# Side-chain substitutions in a minibinder against a MarR family regulator

A lysine on a loop of the target is the most distinctive residue of this site, where the starting binder meets it with a salt bridge, a hydrogen bond and an aromatic ring. The target is a MarR family transcriptional regulator from Bacillota, and the binder is a helical protein of 89 residues.

Target sequence: MKSSTIFVLTVFNQAHKKMNVLYHNYAKSIGLSDSAFWLLYSLYEHGAPCTQKNLCEAWFYPPQTINTALKFLEGKGLISLAFVSGNKKNKRILFTKDGEELVQKKIAPLVRAEERSFERLNEDERENLLALTQKHIGLLEEELNQIIE

Starting binder: HLTRVERIERLAEASVRYIAAAVAGEDTDALYEEVGSYVDPDDEEARAIDWYADVYGEFIEDSDDPEERRDLAEEFERALDQPVAEVAQ

Modelled complex:
Amino acid sequence: MKSSTIFVLTVFNQAHKKMNVLYHNYAKSIGLSDSAFWLLYSLYEHGAPCTQKNLCEAWFYPPQTINTALKFLEGKGLISLAFVSGNKKNKRILFTKDGEELVQKKIAPLVRAEERSFERLNEDERENLLALTQKHIGLLEEELNQIIE
Amino acid sequence: HLTRVERIERLAEASVRYIAAAVAGEDTDALYEEVGSYVDPDDEEARAIDWYADVYGEFIEDSDDPEERRDLAEEFERALDQPVAEVAQ
Repeated sequence: MKSSTIFVLTVFNQAHKKMNVLYHNYAKSIGLSDSAFWLLYSLYEHGAPCTQKNLCEAWFYPPQTINTALKFLEGKGLISLAFVSGNKKNKRILFTKDGEELVQKKIAPLVRAEERSFERLNEDERENLLALTQKHIGLLEEELNQIIE
Repeated sequence: HLTRVERIERLAEASVRYIAAAVAGEDTDALYEEVGSYVDPDDEEARAIDWYADVYGEFIEDSDDPEERRDLAEEFERALDQPVAEVAQ
């Protein structure tokens, strides 16, 4: 069947849901909620230390969402917020020793697995996947902006 | 003696003044420092308020859009009304 656009969109949305399940299952397997898992992932990928604003911008977190997850992670002794050398404003998020250990043992291997899965695509597939994903997001943004007041 | 709740309220009030100065485009350095001075480092909720003020203040100070600055300040004030541990869905 090819009523083509509706079918493709359905399959695309299902693929996104399947990807979310893969990450959810991994977060569950290491004893983290999804929000705590993604914040640790984002901090690892972005690079700590960083400010809350930098992380929000890079990873599209609303400030309230990131703050709730940060509080949970601080309560677990995995991160802290502190001023870094020479700065008297805009605290940075840092891994504690326990946080660094958790990230190296549980997040770094996940990122390496993600890298290996991407490397198993050929060069054209990787380039097309990235380009088409970015193009689709841009077009979707345009269409959504037209229906938001 | 101030109760924990009263100390948190004083911190929140100072944070609102800091955010208002940021919205107005005023020098915020003294107010930012004053907010930090109210933070009990052993109080998880106090640290969370400090973090809200820190992130919203940075977004507001970097914004060139006065309407966006006001919207962010309103969002900050709504965040202060939430229980600190209210994560869930």

Every structure here is computed, and every verdict on binding comes from prediction rather than measurement. Each mutant is made from, and compared with, the best design so far, called the incumbent.

## Mutant 1

Asp29 to Met with Glu58 to Asp ranks lower than the starting design. In binder helix 2, Asp29 forms a salt bridge with target Lys89, which methionine cannot make. In helix 3, Glu58 rests against target Lys53 and Asn90. The mutant cannot be placed reliably, the two effects cannot be separated, and the starting design stays.

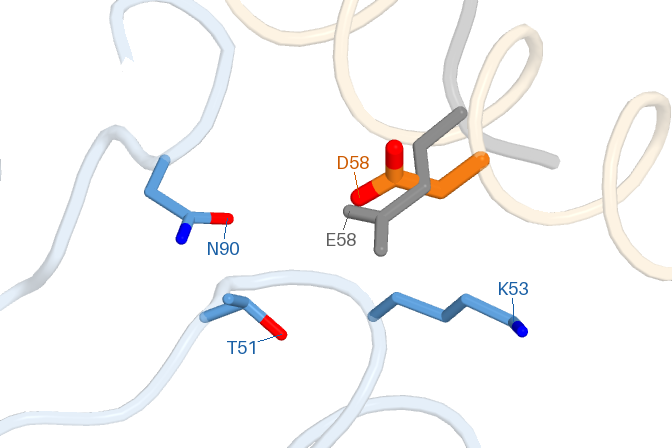
Glu58 to Asp near target Thr51, Lys53 and Asn90, with the old side chain gray, the new one orange and target residues blue. In every panel, a dashed line is a polar contact in that particular model; the text goes by what most predictions agree on, which may be fewer bonds.

## Mutant 2

Ala21 to Gly with Glu58 to Asp comes out ahead in the prediction and becomes the incumbent. Position 21, in helix 1, has no lasting target contact either way, and the shorter Asp58 still meets target Lys53 and Asn90. Binder Ala79 and Val84 lose touch with target Gln64 and Lys71, while binder Asp62 nears the like charge of target Glu57. These contacts do not explain the gain.

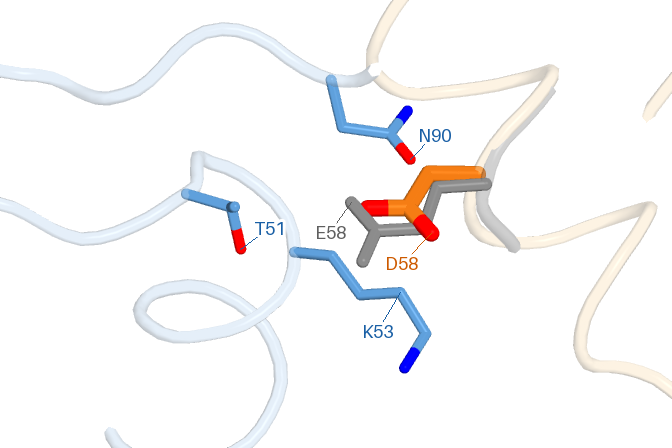
Glu58 to Asp beside target Thr51, Lys53 and Asn90.

## Mutant 3

Tyr56 to Glu with Glu75 to Gln falls far behind in the prediction and is discarded. Tyr56, in helix 3, lies against target Pro63, which Glu75 in helix 4 only grazes. No dependable binding geometry emerges. A carboxylate is probably a poor partner for the nonpolar proline ring, though either substitution could contribute.

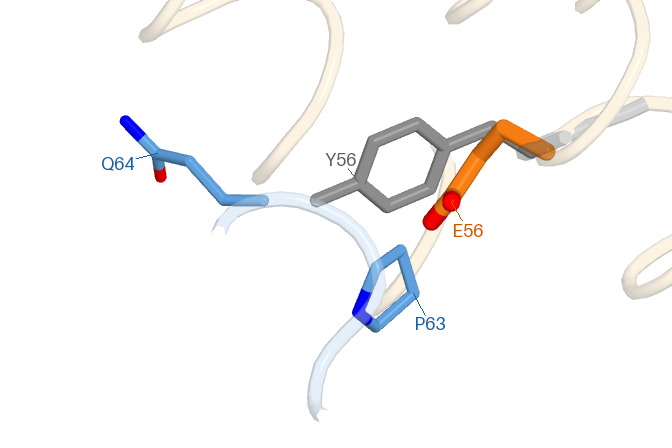
Tyr56 to Glu, overlaid on the earlier pose, with target Pro63 and Gln64.

## Mutant 4

Tyr18 to Glu with Tyr56 to Phe is much less likely to bind, by the model, and is dropped. Tyr18, in helix 1, leans on target Lys89. Phe56 keeps a ring that could cover target Pro63 but lacks the hydroxyl. With the mutant's placement uncertain, the loss could stem from either tyrosine.

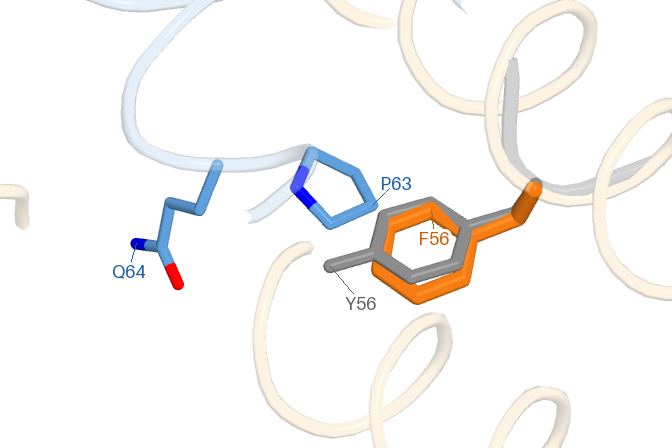
Tyr56 to Phe, overlaid on the earlier pose, with target Pro63 and Gln64.

## Mutant 5

Tyr52 to Asn is predicted to improve binding and is carried forward. In helix 3, the tyrosine touches target Gln64 and Asn67, whereas asparagine touches only Asn67. Binder Asp54 gains a hydrogen bond to the backbone of target Asn90, and binder Trp51 leaves target Lys71. A small amide may suit this polar patch and let the helix settle differently.

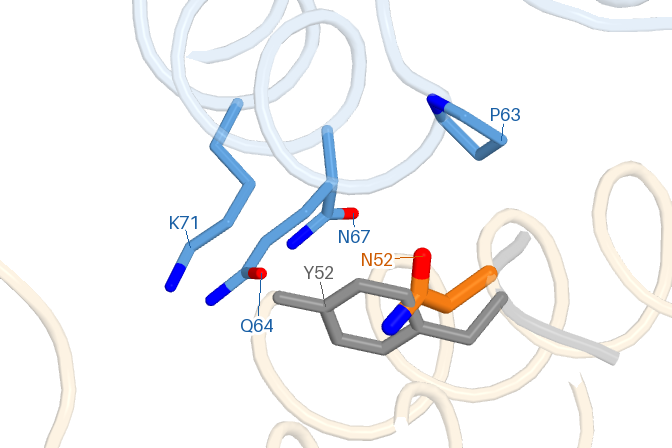
Tyr52 to Asn among target Pro63, Gln64, Asn67 and Lys71.

## Mutant 6

Asn52 to Phe ranks far lower, so asparagine stays. The substitution replaces the amide beside target Asn67 with a ring that cannot make ordinary hydrogen bonds. The model finds no convincing arrangement, leaving the cause open.

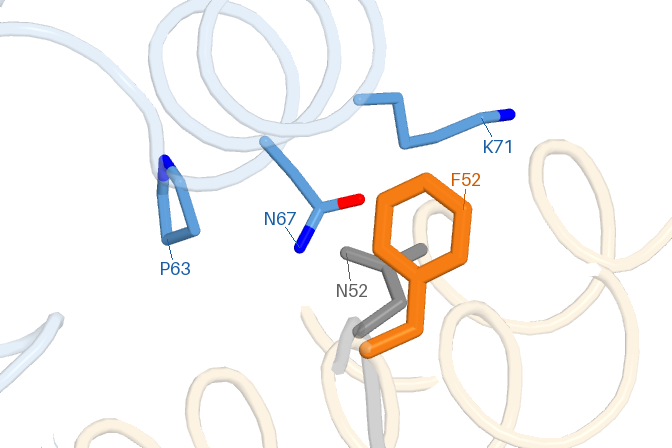
Asn52 to Phe with target Pro63, Asn67 and Lys71.

## Mutant 7

Arg47 to Asn is predicted to destabilize the complex severely and is rejected. From helix 3, Arg47 forms a salt bridge with target Glu74. Asparagine has neither the charge nor the reach, which plausibly explains why the mutant no longer docks with any certainty.

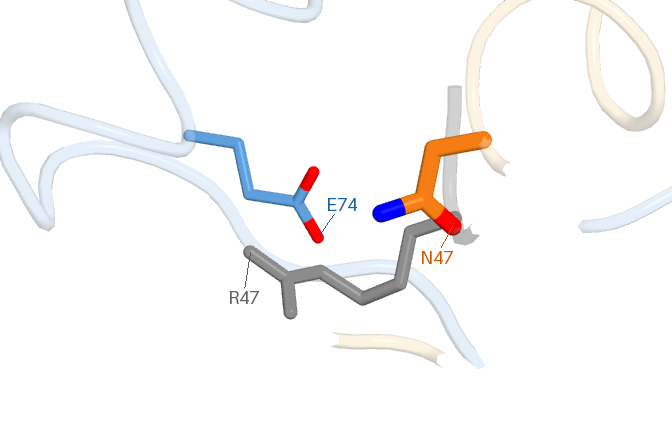
Arg47 to Asn opposite target Glu74.

## Mutant 8

Asp29 to Met with Pro83 to Met comes out far ahead in the prediction and takes over as the incumbent. Met29 trades the salt bridge with target Lys89 for contact with both Lys88 and Lys89, whose long hydrocarbon stems can accommodate a nonpolar neighbor. Binder Met83, in helix 4, brushes target Asn67, where proline made no lasting contact.

Elsewhere, binder Glu45 gains a salt bridge with target Lys71, and binder Ala48 a backbone hydrogen bond with target Asn67. Binder Asp54 now hydrogen-bonds to the side chain of target Asn90 instead of its backbone. Met29 also appears in the lower-ranked mutant 1, so the credit belongs to the pair in this background.

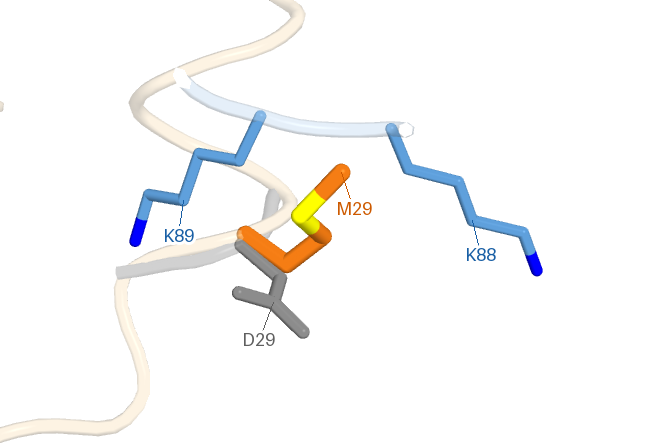
Asp29 to Met beside target Lys88 and Lys89.

## Mutant 9

Glu77 to Arg leaves predicted binding about the same and is not adopted. Neither side chain at this helix 4 position engages the target, which probably explains why the charge reversal is tolerated.

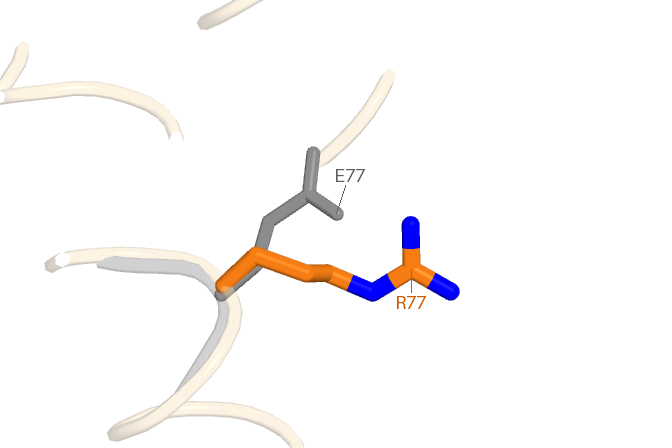
Glu77 to Arg, with no target residue near enough to draw.

## Mutant 10

Tyr32 to Asp with Tyr56 to Gly is predicted to impair binding greatly and is set aside. Tyr32, in helix 2, lies against target Phe83 and Lys89 and hydrogen-bonds to the Asn90 backbone. Tyr56 covers target Pro63 and now also hydrogen-bonds to the Gln64 backbone. Removing both rings strips away much contact surface, and no reliable complex results, but their shares of the loss are unknown.

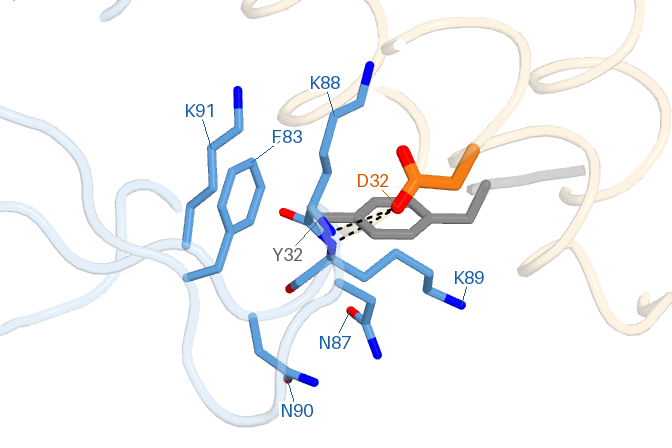
Tyr32 to Asp with target Phe83, Asn87, Lys88, Lys89, Asn90 and Lys91.

## Mutant 11

Pro41 to Glu ranks level with the incumbent, which stays. The proline, in a binder loop, has no persistent target contact. Glutamate just reaches target Lys91, apparently too loosely for the opposite charges to matter.

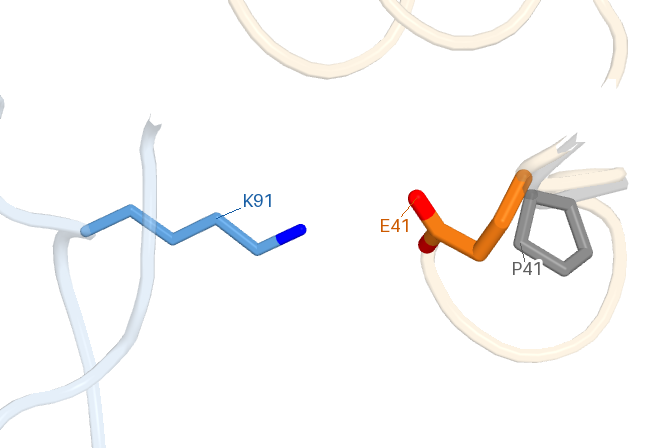
Pro41 to Glu near target Lys91.

## Mutant 12

Tyr56 to Gln ranks far lower and is not kept. The mutant has no well-defined placement, and this time the loss traces to position 56 alone. Glutamine can donate a hydrogen bond, but it probably cannot both cover target Pro63 and reach the Gln64 backbone as tyrosine does.

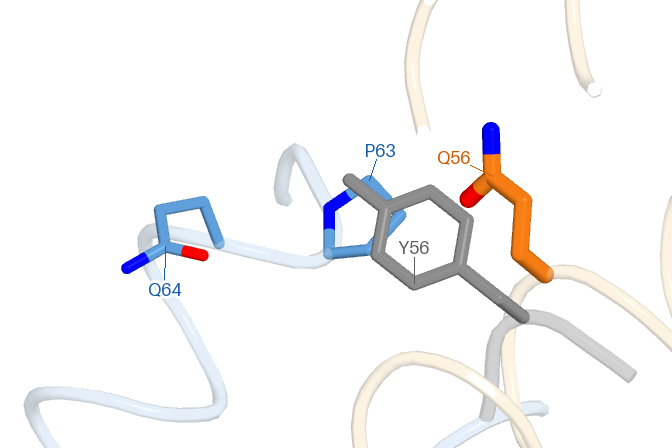
Tyr56 to Gln beside target Pro63 and Gln64.

## Mutant 13

Asn52 to Phe with Glu77 to Arg finishes about even in the prediction, leaving the incumbent in place. Phe52 touches target Gln64 as well as Asn67, while Arg77 stays clear of the target. The ring can evidently fit, so bulk alone cannot explain mutant 6. The different outcome may reflect Arg77 or the substitutions adopted in mutant 8.

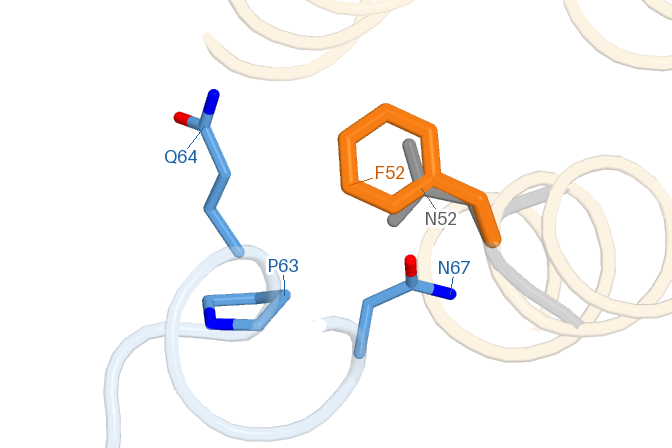
Asn52 to Phe with target Pro63, Gln64 and Asn67.

## Mutant 14

Glu44 to Trp with Phe59 to Glu, both in helix 3, is far less likely to bind, by the model, and is dropped. Glu44 rests on target Lys71, and Phe59 spans target Lys53, Cys56, Glu57 and Pro63. The mutant's position is unresolved. Swapping that broad ring for an acid near target Glu57 looks unfavorable, though Trp44 may also be responsible.

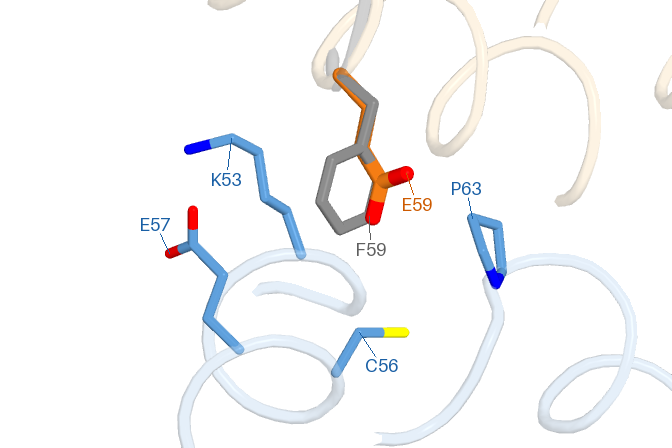
Phe59 to Glu, overlaid on the earlier pose, with target Lys53, Cys56, Glu57 and Pro63.

## Mutant 15

Trp51 to Leu with Asp54 to Lys comes out far behind in the prediction and is rejected. In helix 3, Trp51 lies against target Leu70, Glu74 and Leu81, with a backbone hydrogen bond to target Gln52. Asp54 hydrogen-bonds to target Asn90 and the Lys91 backbone. No trustworthy docking remains. Leucine may underfill the tryptophan's site, and lysine cannot accept the hydrogen bonds that aspartate can.

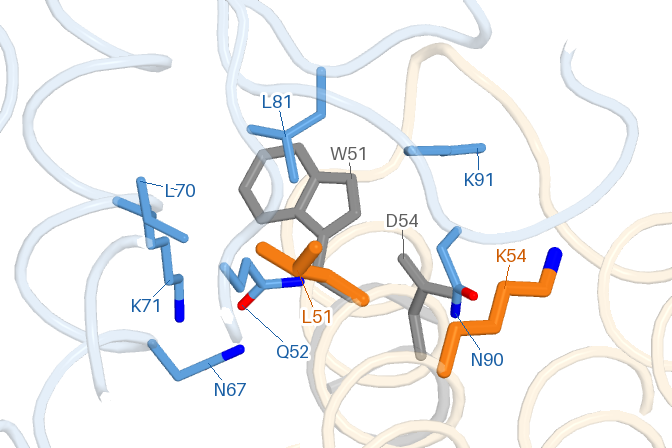
Trp51 to Leu and Asp54 to Lys, overlaid on the earlier pose, with target Gln52, Asn67, Leu70, Lys71, Leu81, Asn90 and Lys91.

## Mutant 16

Asp50 to Arg with Asp54 to Leu is predicted to destabilize the complex sharply, and the incumbent holds. Asp50, also in helix 3, forms a salt bridge with target Lys91, which arginine would tend to repel. Leucine cannot reproduce the side-chain hydrogen bonds of Asp54. Either loss could explain why the model cannot settle on an interface.

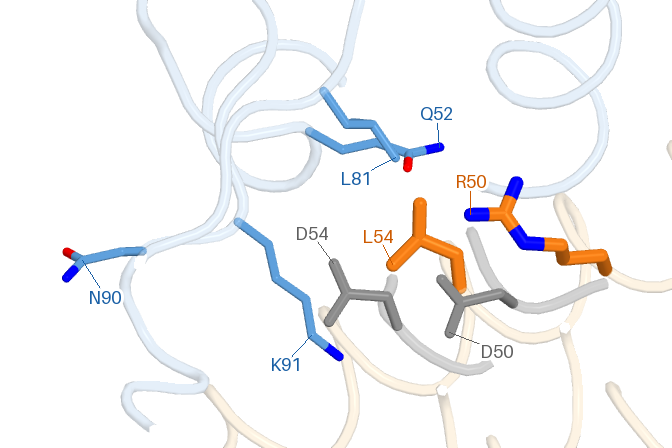
Asp50 to Arg and Asp54 to Leu with target Gln52, Leu81, Asn90 and Lys91.

## Mutant 17

Glu61 to Ser ranks much lower and is discarded. Glu61, in helix 3, forms a salt bridge with target Lys89, but serine makes no lasting contact. Binder Tyr18 gains a hydrogen bond to that lysine while binder Thr28 loses one, and binder Tyr32 parts from target Phe83 and the Asn90 backbone. The salt bridge seems to hold this target loop in position for its other partners.

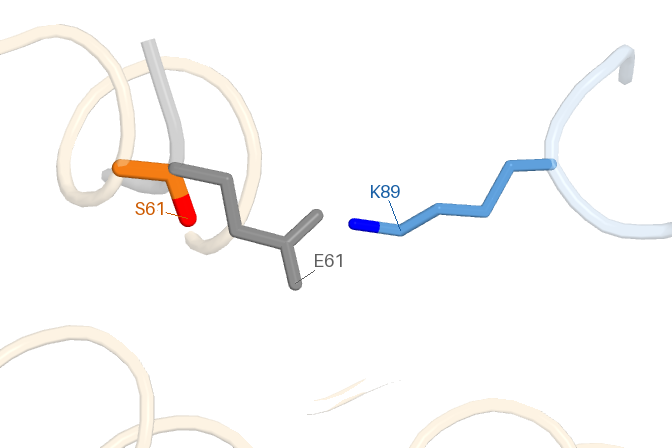
Glu61 to Ser near target Lys89.

## What the target wants from a binder

The best design is mutant 8, which ranks far above the start in the prediction. It carries Ala21 to Gly, Asp29 to Met, Tyr52 to Asn, Glu58 to Asp and Pro83 to Met.

Final binder: HLTRVERIERLAEASVRYIAGAVAGEDTMALYEEVGSYVDPDDEEARAIDWNADVYGDFIEDSDDPEERRDLAEEFERALDQMVAEVAQ

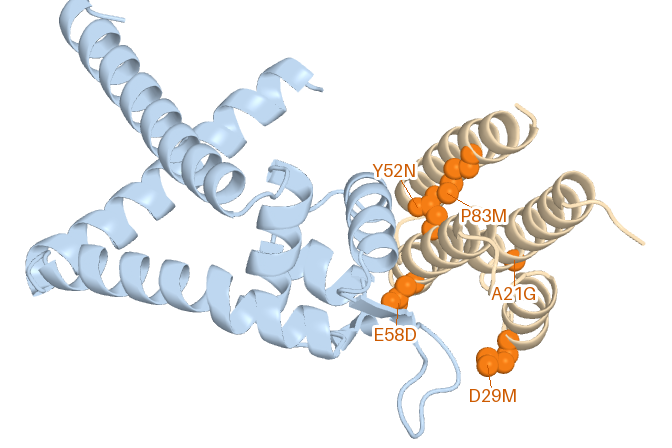
The final complex, with the target pale blue, the binder pale orange and the side chains that differ from the start as orange spheres.

The predictions favor an interface carried by binder helix 3, with helix 2 supporting the target's lysine-rich loop. Single substitutions give the clearest evidence: position 47 favors a long positive side chain facing target Glu74, position 61 an acid facing target Lys89, and position 56 a tyrosine over target Pro63.

Paired substitutions suggest, less firmly, keeping the binder's aromatic Tyr18, Tyr32, Trp51 and Phe59, and its acidic Asp50 and Asp54 near target Asn90 and Lys91. Methionines at binder positions 29 and 83 are favored together. Asparagine suits binder position 52, where phenylalanine depends on the background, while the changes tried at 41 and 77 matter little.

The modelled results argue against neutralizing the salt bridges at binder positions 47 and 61, replacing the contacting rings other than Tyr52 with small or charged residues, and pointing positive charge at target Lys91.